Side-chain replacements in a minibinder against the Rieske subunit of cytochrome bc1

The target is the Rieske iron-sulfur subunit of the actinomycete cytochrome bc1 complex.

Target sequence: MHATRRQALVGTGITLAATAVAGCTTYGDGPAKSDPSDSAGPAPGGGEVIAEVADVPVGSGVIVGDTVVTQPTAGVFKGFSSKCTHKGCTVNEIADGTIHCPCHGSEFNLDGTVAKGPATRPLDAKSVEVEGDSIVLQ

Starting binder sequence: SPNFSAREREDIRRIGRMMYRMYRAAGSNREAIRMLEGLIRMVEREYRGKPHLMREMIRQIRAYIRAVEAQQ

Predicted structure:
């Protein structure tokens, strides 16, 4: 027995905009902004759809604009800047399970860590979430 | 897979979405593999008239199965 539970699906988190807090009723003409100004978290729904889950091979990834999206294990998606941490070249290929920089031969694992120098730091992470069948850059 | 029409690529994407959804719905890796094997058989039946497309779909499903197996 090696796999027991695979479903920890978190629902679509950004669709909670309907949970308006109906707690503050103010009748007066006073300055309405004094205390609640730091409570308004805008809905985070401004993220760009950058790929579909079907477009990202498991054990590999795709490069979309300045973002690398990988699927290192089934159902797990990660995002990174395409900017190589050695000298700032743009990575240009995902092959044989690693992300390749064309300038000086750095390679990065699908979790963004360095697989082969001269780069010494991981790719900068970019937050992505799966929404339905889409991968959304946050 | 550079030699597919736009409609064929959309069919391939649909298979990819089914693989992801099957993986997410399964209660174990073993169950996920059984569901993905069933998807191969469905593709063999539904796409037998389009062998180039069928072969690519099966290749992708088999790669997904191997990835799930590697996770134990």
């Amino acid at each position: 027995m090696h796999a027991t539970r695979r479903q920890a699906l978190v629902g679509t988190g950004i669709t909670l905009a309907a949970t308006a807090v109906a707690g503050c009723t103010t009748y007066g003409d006073g300055p309405a902004k004094s205390d609640p100004s730091d409570s308004a978290g805008p809905a985070p729904g401004g993220g760009e759809v950058i790929a579909e889950v079907a477009d990202v091979p498991v054990g590999s990834g795709v490069i979309v604009g300045d973002t690398v999206v990988t699927q290192p294990t089934a159902g797990v998606f990660k995002g990174f800047s395409s900017k190589c941490t050695h000298k700032g070249c743009t990575v240009n290929e995902i092959a044989d399970g690693t992300i390749h920089c064309p300038c000086h031969g750095s390679e990065f694992n699908l979790d963004g860590t360095v697989a082969k120098g001269p780069a010494t730091r991981p790719l900068d992470a970019k937050s992505v979430e799966v929404e339905g069948d889409s991968i959304v850059l946050q | 897979s550079p030699n597919f029409s736009a409609r064929e690529r959309e069919d391939i994407r649909r298979i990819g979405r089914m693989m992801y959804r099957m993986y997410r719905a399964a209660g174990s890796n073993r169950e996920a593999i059984r569901m993905l094997e069933g998807l191969i058989r469905m593709v063999e039946r539904e796409y037998r008239g389009k062998p180039h497309l069928m072969r690519e779909m099966i290749r992708q499903i088999r790669a997904y199965i191997r990835a799930v197996e590697a996770q134990q």

All structures and outcomes described here are computed predictions, and none rests on a binding measurement.

The first mutant has lysine in place of the binder's Arg24, a helix 1 residue with no steady target contact. Predicted binding is essentially unchanged, so the starting design remains the running best. The binder shifts and the lysine rests against the target's Leu9, apparently an even exchange of one positive side chain for another.

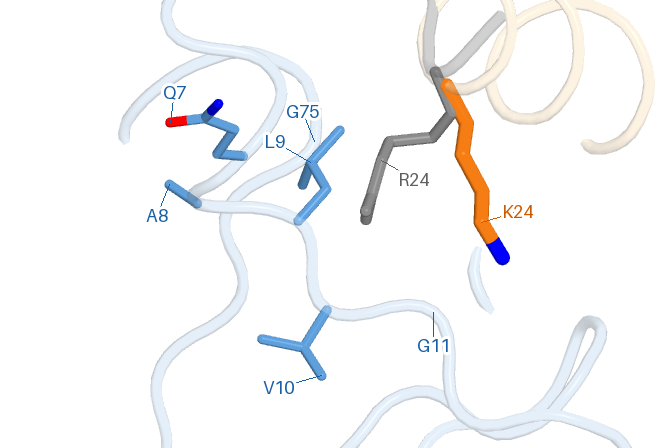
Lysine in place of Arg24 near the target's Leu9 and Gly75, with the old side chain gray, the new one orange and target residues blue. Dashes in these pictures mark polar contacts in a single prediction; a bond that most other predictions lack is treated as absent in the text.

Tryptophan next takes the place of Tyr20, which lies on helix 1 against the target's Val53, Gly75, Phe77 and Val130. This mutant is predicted to bind more weakly. The indole hydrogen-bonds to the target's Gly132 backbone and reaches Asp133, but leaves Gly75. The binder's Arg17 and Gln71 also lose their packing on the target's Asp133 and Thr73, respectively, so accommodating the larger ring may cost more than it gains in this setting.

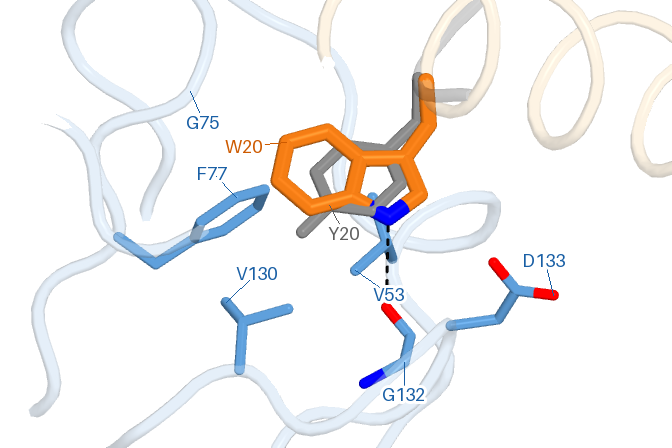
Tryptophan in place of Tyr20, with the target's Val53, Gly75, Phe77, Val130, Gly132 and Asp133.

Arg13, also on helix 1, packs against the target's Ala54 and forms a salt bridge with Asp55. Tyrosine in its place is expected to reduce affinity sharply. The binder docks differently, with the tyrosine against the target's Pro72, Asn109 and Asp111, which suggests that the salt bridge helps fix the original orientation.

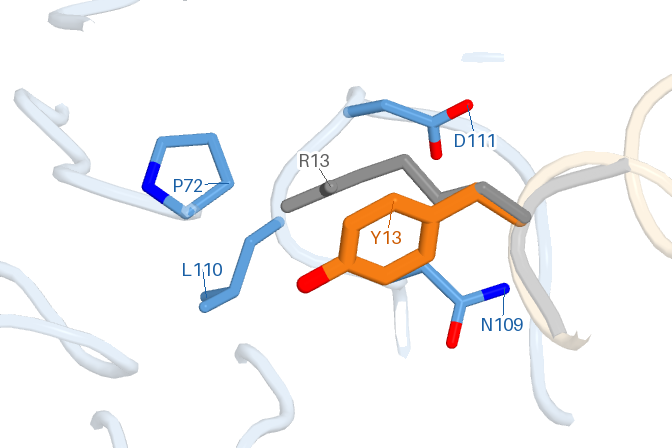
Tyrosine in place of Arg13, with the target's Pro72, Asn109 and Asp111.

With aspartate in place of the non-contacting Arg24, the design scores far below the running best. No reliable bound arrangement emerges. Charge reversal is a plausible cause, since the neighboring turns of helix 1 pair with acidic target residues that would repel a carboxylate.

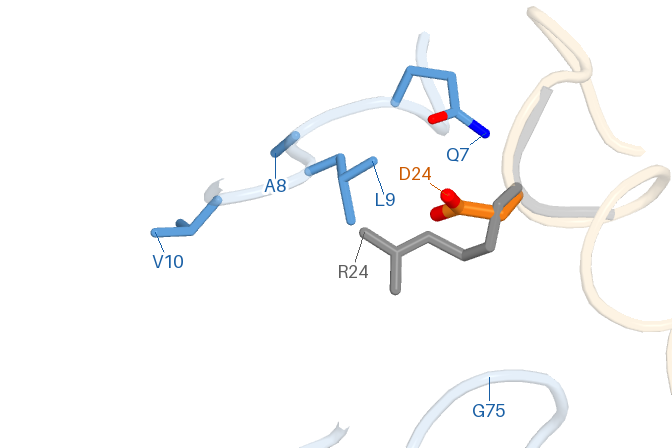
Aspartate in place of Arg24, overlaid on the earlier complex near the target's Leu9 and Gly75.

Threonine in place of the same arginine leaves predicted affinity about where it was. The binder moves, and the threonine only grazes the target's Arg6. Neither length nor positive charge seems necessary here at this stage.

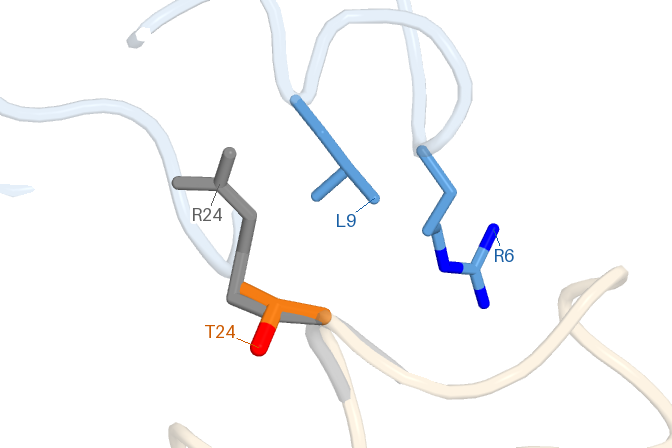
Threonine in place of Arg24, with the target's Arg6 and Leu9.

On helix 3, the binder's Gln71 lies against the target's Thr73 and hydrogen-bonds to the backbone of Ala74. Histidine in its place makes a poorer predicted binder. The packing on Thr73 survives but the hydrogen bond does not, perhaps because a rigid ring cannot position its donor as the flexible amide does.

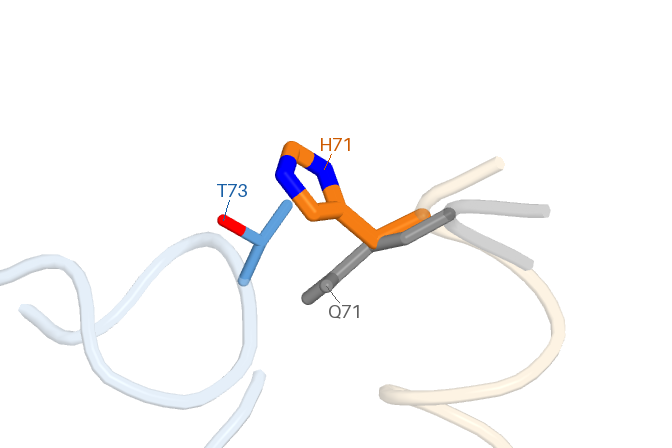
Histidine in place of the binder's Gln71, with the target's Thr73.

Another mutant puts glutamine in place of Arg13, the partner of the target's Ala54 and Asp55. It is predicted to bind much more weakly, and its position on the target becomes uncertain. As with tyrosine, the likely cause is loss of the positive charge that pairs with Asp55.

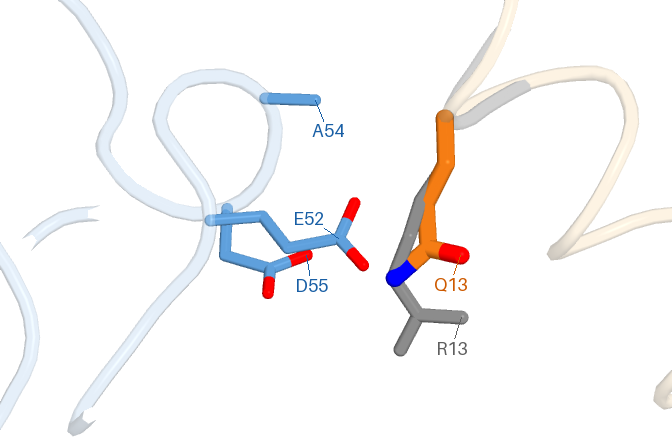
Glutamine in place of Arg13, overlaid on the earlier complex with the target's Glu52, Ala54 and Asp55.

Glutamate in place of the binder's Gln71 keeps the shape of the side chain that meets the target's Thr73 and Ala74. The replacement is predicted to weaken binding. Only faint contact with those residues remains, probably because a carboxylate cannot donate a hydrogen bond to a backbone carbonyl.

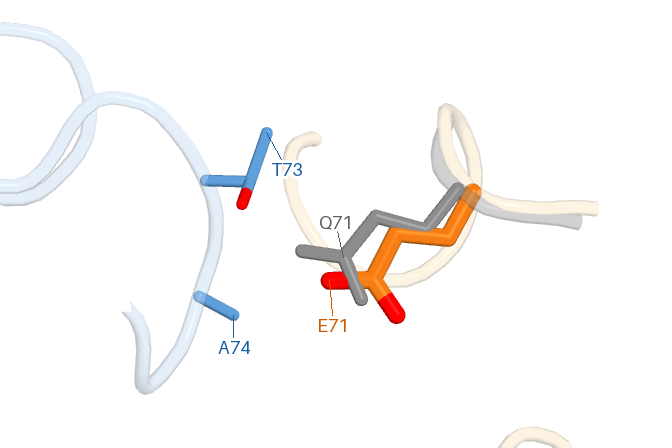
Glutamate in place of the binder's Gln71, with the target's Thr73 and Ala74.

Methionine in place of that glutamine offers the same target loop a nonpolar side chain. Expected affinity falls steeply. Methionine packs on the target's Thr73 and Ala74 but makes no hydrogen bond. Loss of that bond is common to histidine, glutamate and methionine and may underlie each decline, though it does not explain why this one is larger.

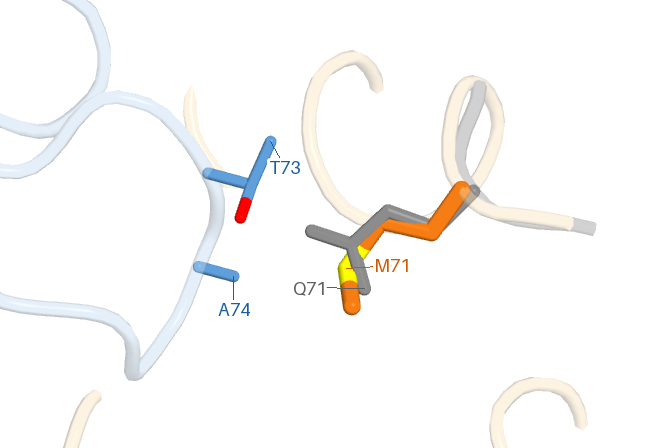
Methionine in place of the binder's Gln71, with the target's Thr73 and Ala74.

Ala32, on helix 2, has no lasting contact with the target. Arginine in its place gives a far poorer predicted binder. The binder shifts, but the arginine finds no steady partner either, so the contacts leave the loss unexplained.

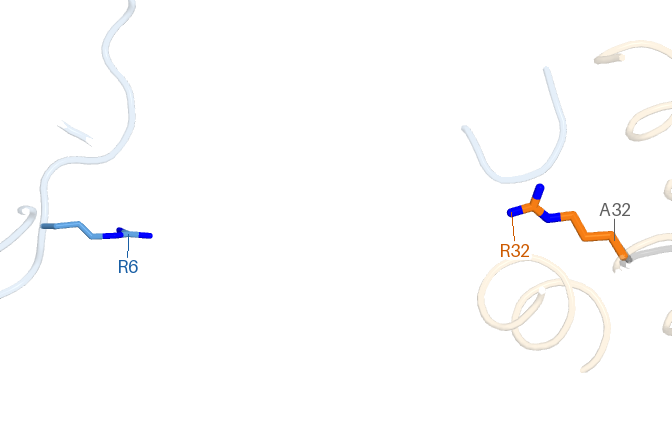
Arginine in place of Ala32, near the target's Arg6.

In the loop after helix 1, tyrosine takes the place of Ser28, which also lacks a steady target contact. The mutant scores far below the running best. It has no dependable docking position from which to read a cause, although a bulky ring might disturb the turn.

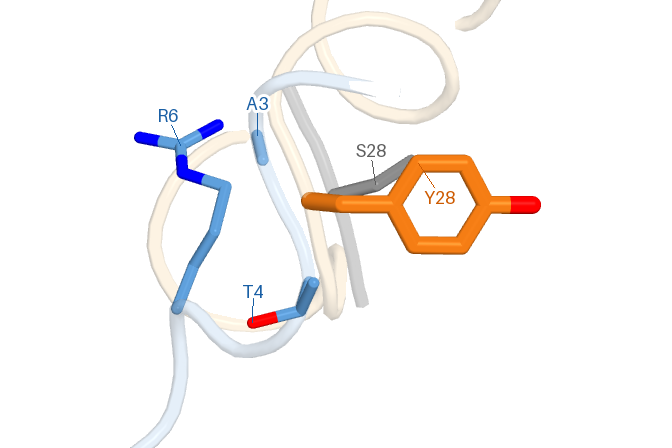
Tyrosine in place of Ser28, overlaid on the earlier complex near the target's Ala3, Thr4 and Arg6.

Glutamine in place of Arg24, again replacing a residue with no fixed partner, has little effect on predicted binding. It brushes the target's Arg5 and Gly75. The position thus tolerates positive and neutral polar residues, supporting the inference that aspartate's charge is the difficulty.

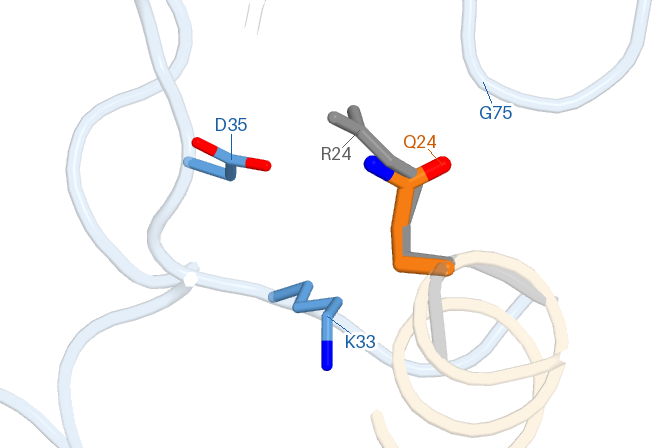
Glutamine in place of Arg24, with the target's Lys33, Asp35 and Gly75.

The binder's Gly27 sits in the loop after helix 1 and makes no consistent target contact. Aspartate in its place is expected to reduce affinity. The binder adopts a different orientation, with the aspartate loosely touching the target's His2 through Arg5. The turn may need backbone angles that glycine reaches most easily.

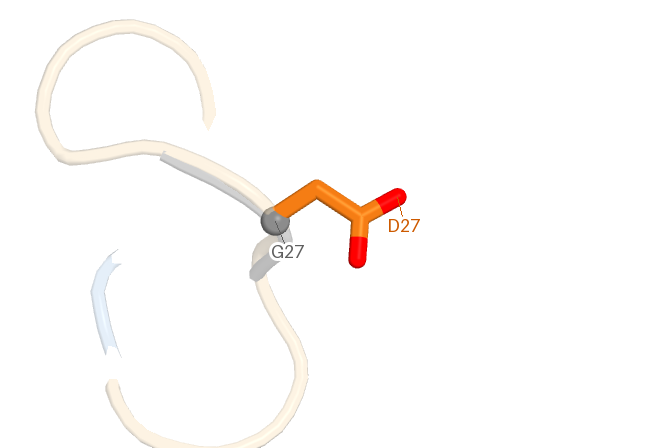
Aspartate in place of Gly27, with no target residue near enough to be drawn.

Proline is then put in place of Ala63, a helix 3 residue in light contact with the target's Val58. The mutant is predicted to bind more tightly and becomes the running best. Proline itself touches Val58 just as lightly, but the binder shifts and its Tyr64 gains a hydrogen bond to the target's Gln71. Proline usually distorts a helix, and here that may set its neighbor at a more useful angle.

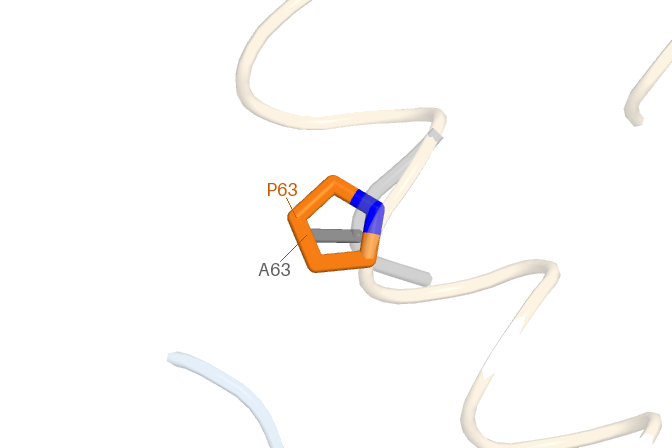
Proline in place of Ala63, with no target residue near enough to be drawn.

On this background, arginine takes the place of Gln60, which has no steady target contact from its position on helix 3. The replacement is expected to enhance affinity and is carried forward. Arginine makes only glancing contact with the target's Ala54, too little to explain the gain, although its charge may suit the nearby acidic residues.

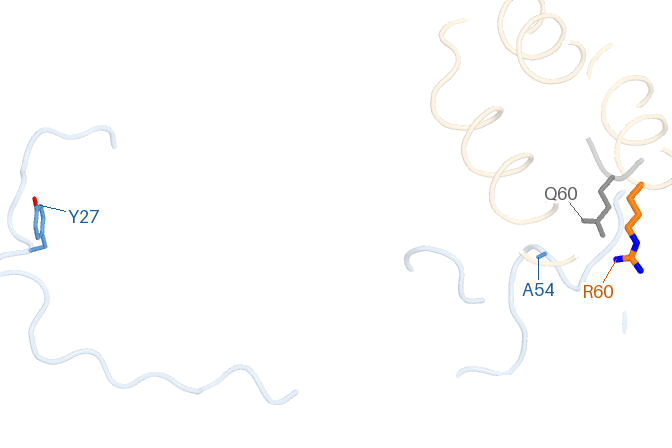
Arginine in place of Gln60, with the target's Tyr27 and Ala54.

Tryptophan in place of Tyr20 is now tested alongside Pro63 and Arg60, where the tyrosine packs on the target's Val53, Phe77 and Val130. This time it is predicted to strengthen binding, and the mutant becomes the running best. The indole keeps that packing, adds the target's Gly75 and hydrogen-bonds to the Gly132 backbone. The binder's Arg24 now packs on Gly132 and forms a salt bridge with Asp133, while Arg60 settles on the target's Pro57. In exchange, the binder's Tyr23 releases Ala74, and Arg17 no longer packs on Asp133. The helix 3 replacements may have repositioned the binder so that the larger ring fits.

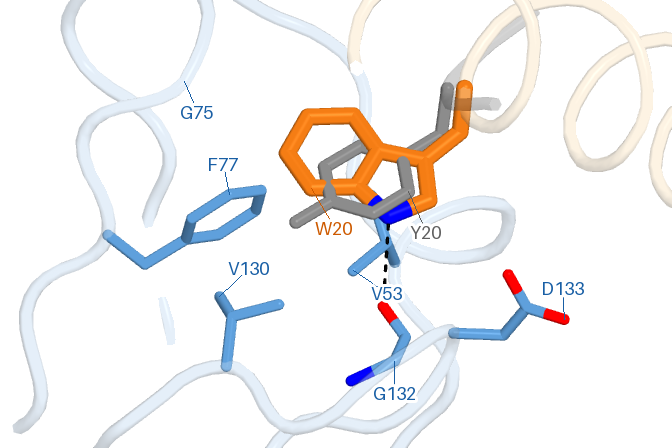
Tryptophan in place of Tyr20, with the target's Val53, Gly75, Phe77, Val130, Gly132 and Asp133.

Arg17 on helix 1 forms a salt bridge with the target's Glu52. With methionine in its place, the design is predicted to bind far more weakly. Methionine only skims the target's Ala54 and Asp133, and the binder's Trp20, Arg60 and Pro63 lose their packing on Gly75, Pro57 and Val58, respectively. Trp20 gains a hydrogen bond to Asp133 and Tyr23 returns to Ala74, but these apparently cannot make up for the lost charge pair and packing.

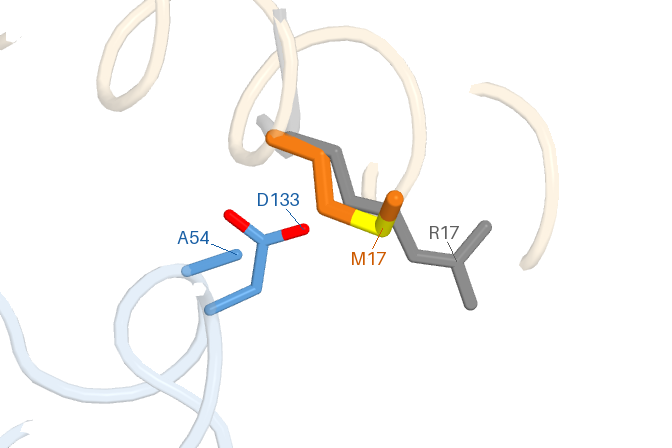
Methionine in place of Arg17, with the target's Ala54 and Asp133.

Proline in place of Asn29, at the start of helix 2, removes a side chain that just reaches the target's Arg5. The mutant scores level with the running best and is not retained. The proline has no steady target contact, and is probably tolerated because a helix's first turn accommodates it readily.

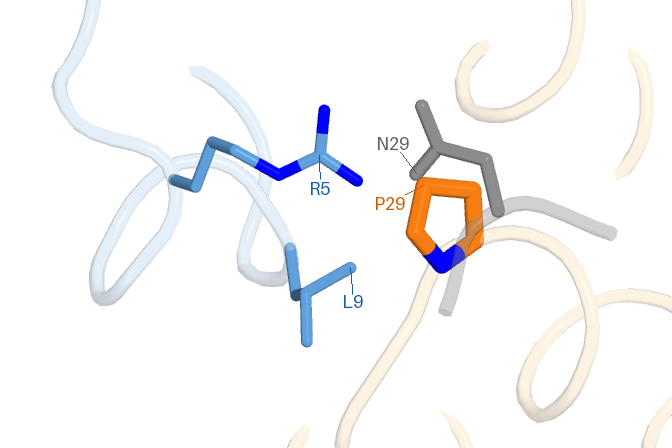
Proline in place of Asn29, with the target's Arg5 and Leu9.

The best design overall carries Trp20, Arg60 and Pro63. It is predicted to bind far more tightly than the starting design, and its interface is modelled with confidence.

Final binder sequence: SPNFSAREREDIRRIGRMMWRMYRAAGSNREAIRMLEGLIRMVEREYRGKPHLMREMIRRIRPYIRAVEAQQ

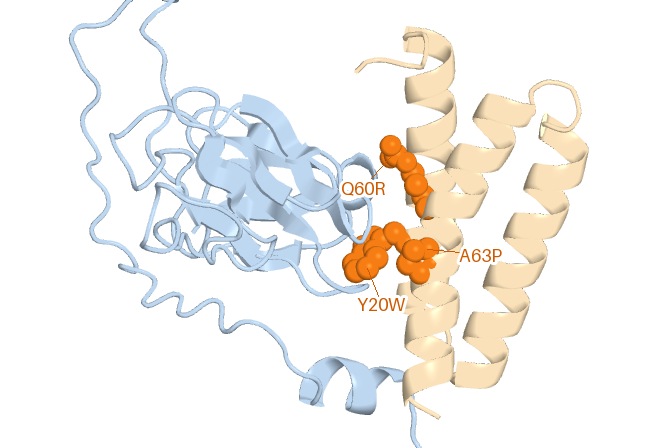
The final complex, with the target pale blue, the binder pale orange and the side chains that differ from the start as orange spheres.

The predictions favor a binder whose helix 1 places a large aromatic residue at position 20 against the target's Val53, Gly75, Phe77 and Val130, flanked by positive side chains. Arg13 pairs with the target's Asp55, Arg17 with Glu52, and Arg21 and Arg24 with Asp133. Tryptophan is preferred to tyrosine at position 20 only in the design carrying Arg60 and Pro63. These helix 3 residues pack on the target's Pro57 and Val58, while the aromatic Tyr64 covers Val58 and Ala74 and hydrogen-bonds to the target's Gln71. The binder's Tyr23, Ala26 and Ala32 also meet the target's Arg5.

The predictions disfavor uncharged residues at binder positions 13 and 17. In the starting design they also disfavor aspartate at 24 or 27 and bulky side chains at 28 or 32, even though those positions make no steady contact there. Glutamine is the best residue tried at binder position 71, although it is no longer among the main contacts of the final complex.